# Mutations in a nanobody against a cupin barrel protein

The target was Cupin 2 conserved barrel domain-containing protein from Gemmatimonadota bacterium.

Target sequence: MAVVSGDPGKAGPFTVELAMPNGYRILPHFHPTDETVEVKKGTLLVGMGDTFDAAKAKPMAVGEKGSMAANAHHFAAAKGTTLISVTAMGPFGMTYVNPADDPQKQPAKP

Starting nanobody, numbered sequentially along the chain: QVQLQESGGGLVQAGGSLRLSCAASGTIDNILVTGWYRQAPGKEREFVAAIIDTGSTGYADSVKGRFTISRDNAKNTVYLQMNSLKPEDTAVYYCAVHKSSPGSSGIYNYWGQGTQVTVSS

Structure prediction before any mutation:
């Protein structure tokens, strides 16, 4: 993940970019604010719900943008080498529907 | 290739109101964010308010409840309604647009030249 503009931890708008290899999965999750995703390279498959299901995902091609409402549960997968940008209003966060799916392995409680 | 023209600044007494306008022209597709920033003398530029392409808005804590950002897509214009103005709001106000570059990484940032707002006590 690379921050392109702003600061996702502060009030105000930000943009980040995510590079994903072919077949990379973003498992079901949600955010506290709306987000707009744009595909810069490759294809992003996007679906709604609490269970990863590629058959329910719809493709987004280079140059397409899509919005996801705050707290909507969604998932994605990369088809081919994929680069996306995410623009949203900070403060931002990411919560997995299943906490065990978090690739950064959230600590237990402080 | 976005040109931004701010207008609506001026001198106003404390407690008064102003409405700033930011008219965008040029290649205005793929705008992700339109926002207002301000810079007082001797201070760094600070975030004031923004609206993103989904229509969601955000405000700095110092202006919440007093300032309202809105967008008129038919006119490619974003407004900042500033109510209950304080001397601390005195600054040059800048409009900024963050626009994506289709098919390549990064974004483009465009800034207006600014409009002065002066709030007298």
């Amino acid at each position: 993940m690379a921050v392109v503009s702003g600061d996702p931890g502060k009030a105000g708008p930000f943009t980040v970019e995510l590079a994903m290899p072919n077949g990379y999965r973003i498992l079901p999750h949600f955010h506290p604010t709306d987000e707009t995703v744009e595909v810069k390279k490759g294809t992003l498959l996007v679906g709604m719900g609490d269970t990863f299901d590629a058959a329910k995902a719809k493709p987004m091609a280079v140059g397409e943008k899509g919005s996801m409402a705050a707290n909507a549960h969604h998932f994605a997968a990369a088809k081919g080498t994929t680069l996306i940008s995410v623009t949203a209003m900070g403060p931002f966060g990411m919560t997995y529907v299943n906490p065990a799916d978090d690739p950064q392995k959230q600590p237990a409680k402080p | 290739q976005v040109q931004l023209q701010e207008s609506g600044g001026g001198l106003v007494q404390a407690g008064g109101s102003l409405r700033l306008s930011c008219a965008a022209s040029g290649t205005i597709d793929n705008i992700l964010v339109t926002g207002w920033y301000r810079q007082a003398p001797g201070k760094e530029r600070e975030f004031v308010a923004a609206i993103i392409d989904t229509g969601s808005t955000g405000y700095a804590d110092s202006v919440k409840g007093r300032f309202t950002i809105s967008r008129d897509n038919a006119k490619n214009t974003v407004y900042l309604q500033m109510n209950s103005l304080k001397p601390e709001d005195t600054a040059v106000y800048y409009c900024a647009v963050h626009k994506s570059s289709p098919g390549s990484s990064g974004i483009y940032n465009y800034w207006g030249q600014g409009t002065q707002v002066t709030v007298s006590s």

All structures and binding changes were predicted by computation, and none was confirmed by measurement.

## Gly106His

With Gly106His, the binder was predicted to hold the target more loosely. In CDR3, the Gly106 backbone had hydrogen-bonded to target Glu17. Histidine found no lasting partner, and binder Ser101 lost its backbone bond to target Lys40. Glycine may have allowed a loop shape that larger residues disfavor. The starting sequence remained the template, the best design so far.

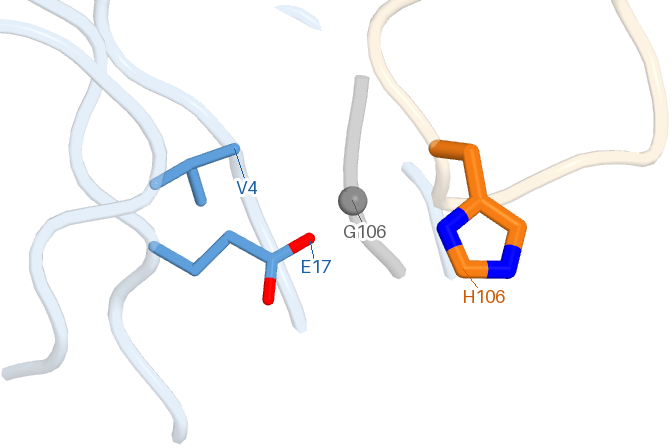
Gly106His, with the old residue in gray, the new side chain in orange and target Val4 and Glu17 in blue. In every panel, a dashed line is a polar contact in that particular model; only those that persist from model to model count as bonds in the text.

## Ile52Leu+Asp53Glu

Predicted binding went up with Ile52Leu+Asp53Glu, and this design became the template. In CDR2, Leu52 kept isoleucine's contact with target Ala88 and also reached Met89. The longer Glu53 traded aspartate's hydrogen bond and packing at target Thr36 for a salt bridge with Lys65. Binder Ser100 lost its hydrogen bond to target Glu38. Neither mutation was tried alone, so the credit belonged to the pair.

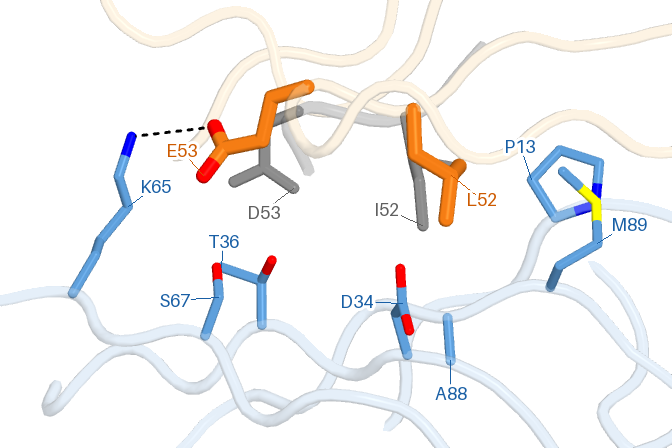
Ile52Leu+Asp53Glu near target Thr36, Lys65, Ala88 and Met89.

## Gly106Arg

Gly106Arg rendered the binder less potent in predicted binding and was dropped. In the template, the Gly106 backbone bonded to target Glu17 and Lys40, whereas arginine only grazed Lys40. Binder Ser100 regained its bond to target Glu38, but the new positive charge formed no salt bridge with nearby Glu17.

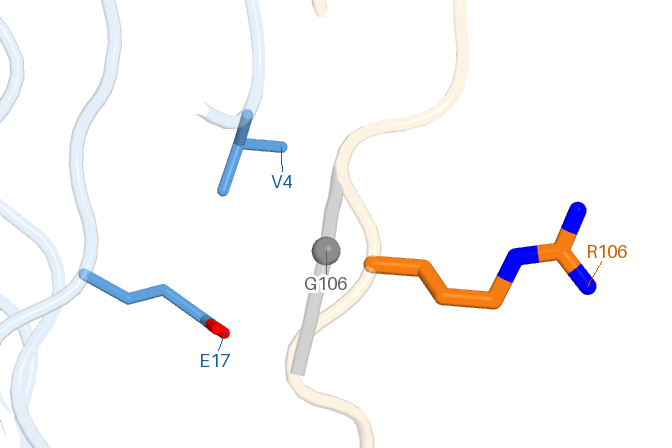
Gly106Arg beside target Val4 and Glu17.

## Gly106Arg+Ile107Leu

The binder carrying Gly106Arg+Ile107Leu was expected to bind more loosely, so the template stood. The backbone bonds from position 106 vanished again. Leu107 retained isoleucine's contacts with target Val4 and Thr15 but lost Ser5. Because arginine had already been unfavorable alone, leucine's own effect remained uncertain.

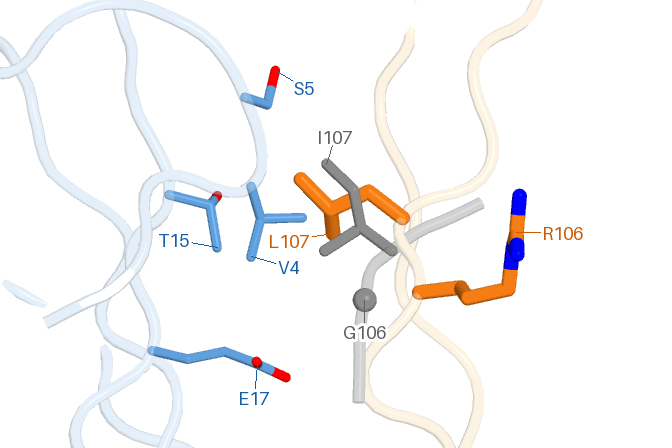
Gly106Arg+Ile107Leu with target Val4, Ser5, Thr15 and Glu17.

## Leu52Glu

Computed binding fell sharply with Leu52Glu, and leucine was kept. Leucine had rested against target Ala88 and Met89. Glutamate still touched Met89 and hydrogen-bonded to its backbone, but left Ala88. Stripping water from a charged group on this nonpolar patch probably cost much more than the new bond returned.

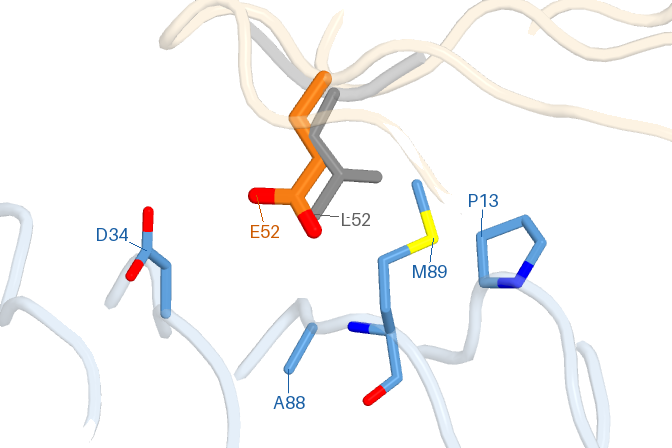
Leu52Glu among target Pro13, Asp34, Ala88 and Met89.

## Ser104Asn+Ser105Gly

Ser104Asn+Ser105Gly made the nanobody a weaker predicted binder and was discarded. Asn104 lost serine's backbone bond to target Lys40, while position 105 made only glancing contacts before and after. Neighboring Gly106 also lost its backbone bond to target Glu17, suggesting that the pair had shifted this stretch of CDR3.

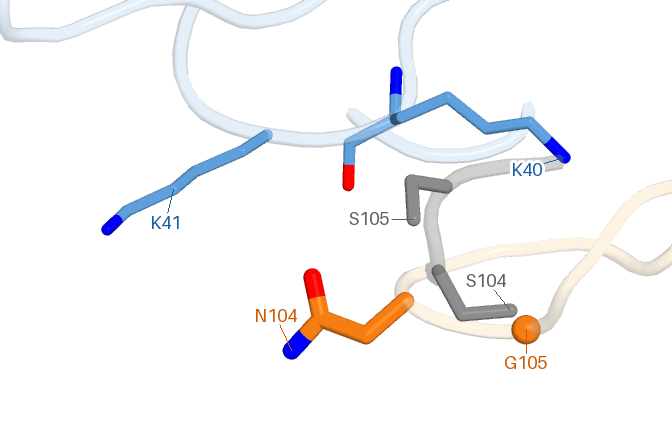
Ser104Asn+Ser105Gly near target Lys40 and Lys41, with the old binder laid onto the new pose.

## Glu53Arg

With Glu53Arg, the binder was predicted to bind about as tightly as the template, which was retained. The salt bridge to target Lys65 disappeared, and arginine merely brushed Thr36 and Lys65. Tolerance of a charge reversal suggested that the bridge added little, perhaps because water competed for these charges.

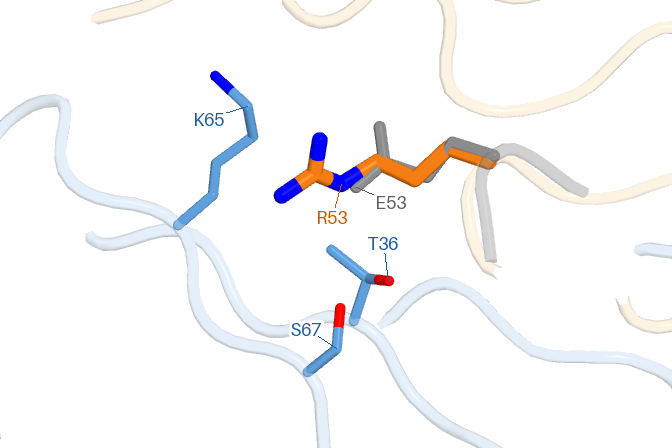
Glu53Arg beside target Thr36, Lys65 and Ser67.

## Ala50Asn

Predicted binding dropped steeply with Ala50Asn, which was rejected. The small methyl group of Ala50 in CDR2 had sat against target Pro13. The mutant could not be placed reliably on the target, so its contacts were unknown. A larger, polar amide plausibly fitted poorly in a tight nonpolar space.

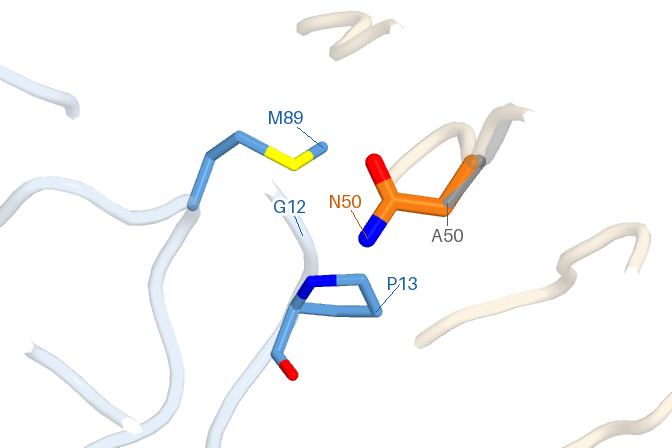
Ala50Asn laid onto the earlier design's pose, with target Gly12, Pro13 and Met89.

## Val33Phe

Val33Phe left the binder less potent in modelled binding, so valine stayed. In CDR1, Val33 had touched target Pro13. Phenylalanine reached Thr87 as well, but binder Leu32 lost its own contact there. The ring may have crowded its neighbor, and hydrogen bonds gained from binder His98 to target Ser5 and from binder Ser100 to target Glu38 did not compensate.

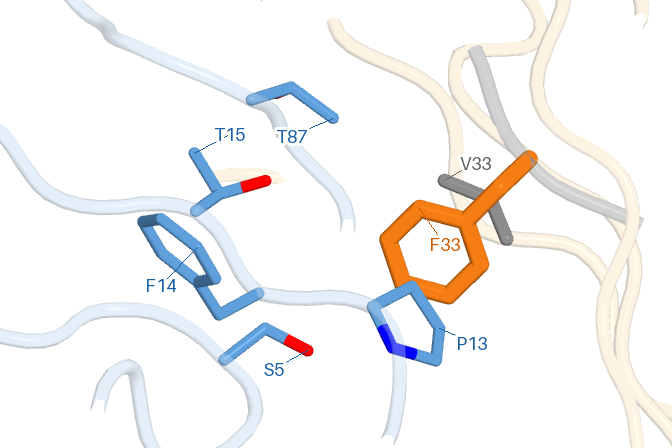
Val33Phe with target Ser5, Pro13, Thr15 and Thr87.

## Leu32Pro

A looser hold on the target was predicted for Leu32Pro, and the template was unchanged. Both residues lay against target Thr87, and binder His98 and Ser100 even gained hydrogen bonds, so the contacts did not explain the loss. Proline's restricted backbone may have strained CDR1.

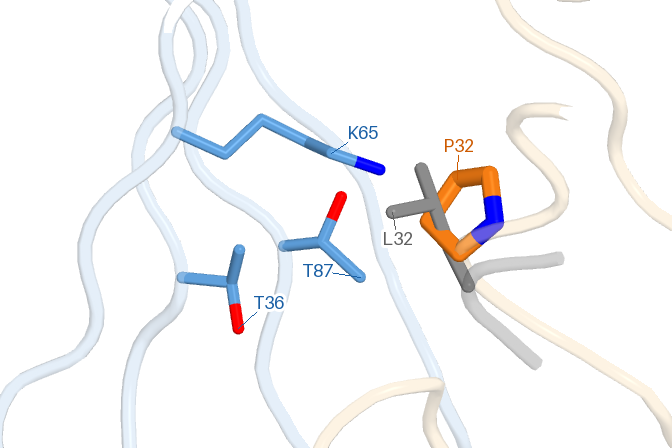
Leu32Pro near target Thr36, Lys65 and Thr87.

## Ser101Lys

Computed binding rose with Ser101Lys, which joined the template. Lysine preserved serine's backbone bond to target Lys40 and added no contact of its own. Elsewhere in CDR3, Ser100 gained a hydrogen bond to target Glu38, and Ser105 to target Glu17. The benefit may therefore have come indirectly, through loop shape. The Ser100 bond alone was a poor explanation, since it had also appeared in losing designs.

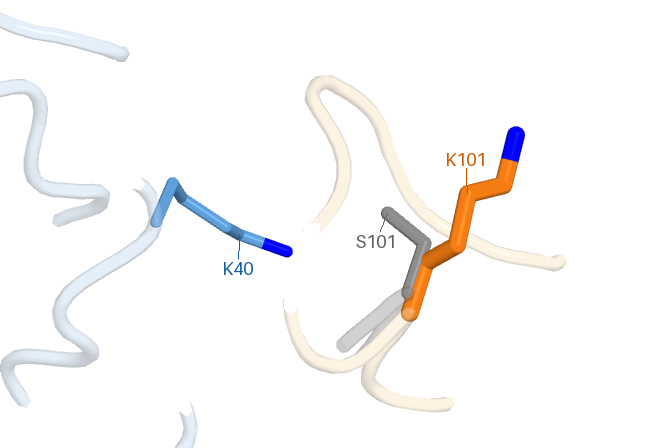
Ser101Lys beside target Lys40.

## His98Glu

His98Glu rendered the binder neither more nor less potent in the predictions and was not adopted. In CDR3, histidine had only skimmed target Ser5, whereas glutamate hydrogen-bonded to it. Meanwhile binder Thr54 lost its bond to target Asp34. These changes may have cancelled, or each may have mattered little.

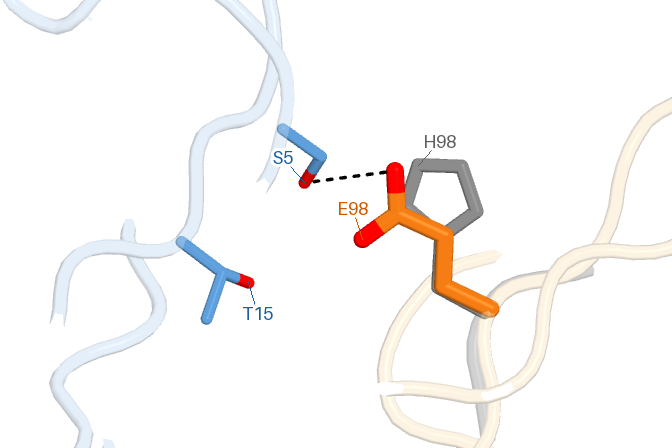
His98Glu with target Ser5 and Thr15.

## Leu32Ile

With Leu32Ile, the binder was expected to bind much like the template, so leucine remained. In this template Leu32 leaned on target Lys65, while isoleucine made only faint contact with Thr15, Lys65 and Thr87. Bonds from binder Thr54 to target Asp34 and from binder Gly106 to target Lys40 also lapsed. Close packing at position 32 thus seemed dispensable.

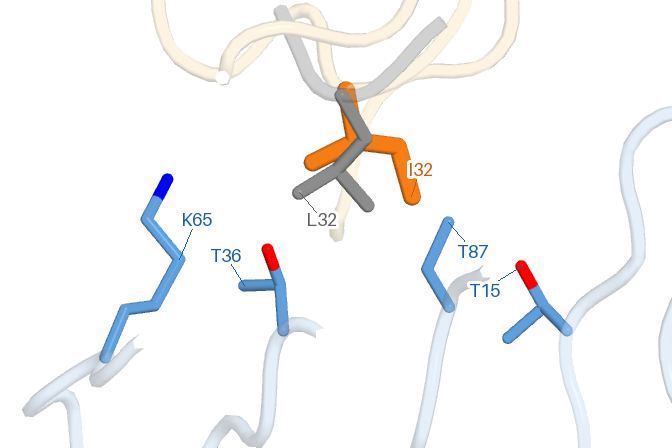
Leu32Ile among target Thr15, Thr36, Lys65 and Thr87.

## Ser105Thr

Predicted binding stayed put with Ser105Thr, which was not carried forward. Serine's hydrogen bond to target Glu17 gave way to packing against the same residue, and binder Gly106 lost its backbone bond to target Lys40. Contact from the slightly bulkier threonine may have offset these losses.

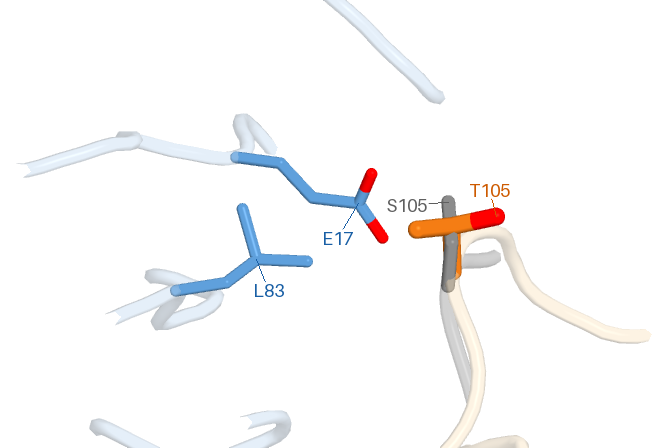
Ser105Thr near target Glu17 and Leu83.

## Thr54Phe

Thr54Phe made the nanobody a more potent predicted binder and entered the template. Threonine had touched and hydrogen-bonded to Asp34 in a target loop. Phenylalanine instead lay across target strand residues Thr36, Lys65, Gly66 and Ser67, where glycine's lack of a side chain probably left room for a flat ring. Binder Phe47 and Ala50 also gained contact with target Met89, and binder Glu53 replaced Leu32 in packing against target Lys65.

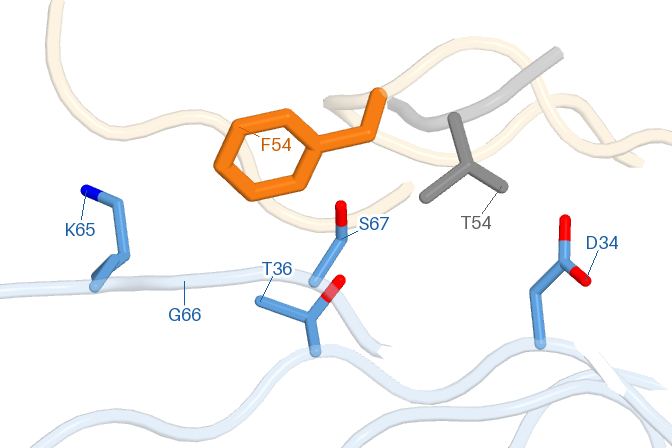
Thr54Phe with target Asp34, Thr36, Lys65, Gly66 and Ser67.

## Ser104Glu

The binder with Ser104Glu was predicted to hold the target about as well as the template, and serine was kept. Both residues bonded to target Lys40 through the backbone, and glutamate added no salt bridge. Preserving that backbone bond may explain why the new charge was tolerated.

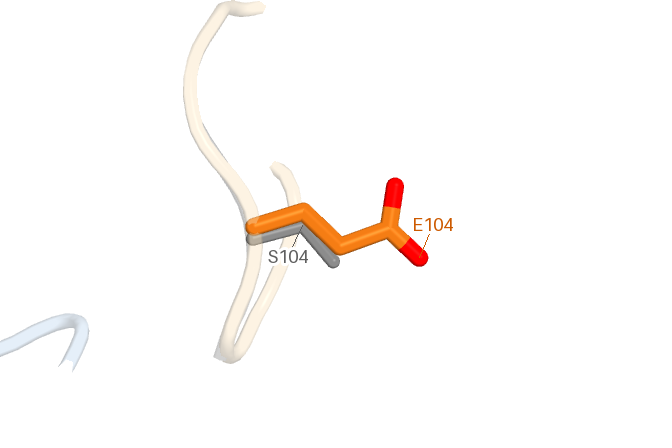
Ser104Glu, with no target residue close enough to be drawn.

## The resulting design

The best design carried Ile52Leu+Asp53Glu+Thr54Phe+Ser101Lys. It was predicted to bind far better than the starting nanobody, and its interface was modelled with confidence.

Final sequence: QVQLQESGGGLVQAGGSLRLSCAASGTIDNILVTGWYRQAPGKEREFVAAILEFGSTGYADSVKGRFTISRDNAKNTVYLQMNSLKPEDTAVYYCAVHKSKPGSSGIYNYWGQGTQVTVSS

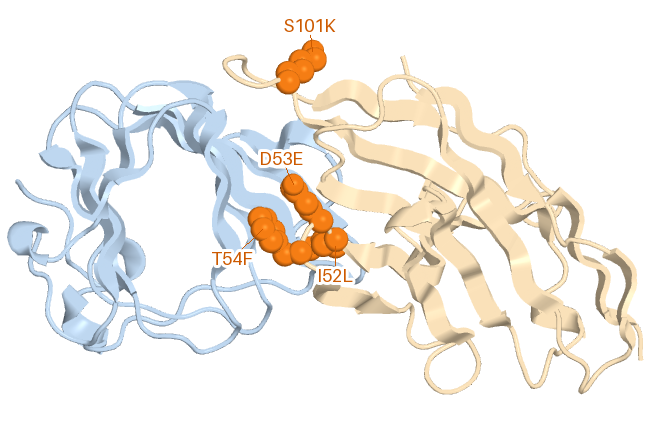
The whole final complex, with the target in pale blue, the binder in pale orange and side chains that differ from the start as orange spheres.

## What this target wanted from a binder

The predictions favored nonpolar side chains of matched size around target Pro13, Ala88 and Met89, supplied by binder Val33, Phe47, Ala50 and Leu52. Asparagine at 50 and glutamate at 52 were the costliest mutations. An aromatic ring was unfavorable at 33 but favored at 54, over the target strand surface around Gly66. Binder Ile107 covered target Val4 and Ser5.

Along target Glu17, Glu38 and Lys40, the predictions favored a CDR3 that hydrogen-bonded through Ser100, Ser105 and the backbones of residues 101, 104 and 106. Lysine was preferred to serine at 101, and glycine to histidine or arginine at 106.

Binder positions 32, 53, 98, 104 and 105 each tolerated a substitution, although Leu32Pro and Ser104Asn+Ser105Gly were changes to avoid. Overall, the predictions appeared to favor well-fitted nonpolar packing and a preserved CDR3 backbone over simply adding hydrogen bonds or charges.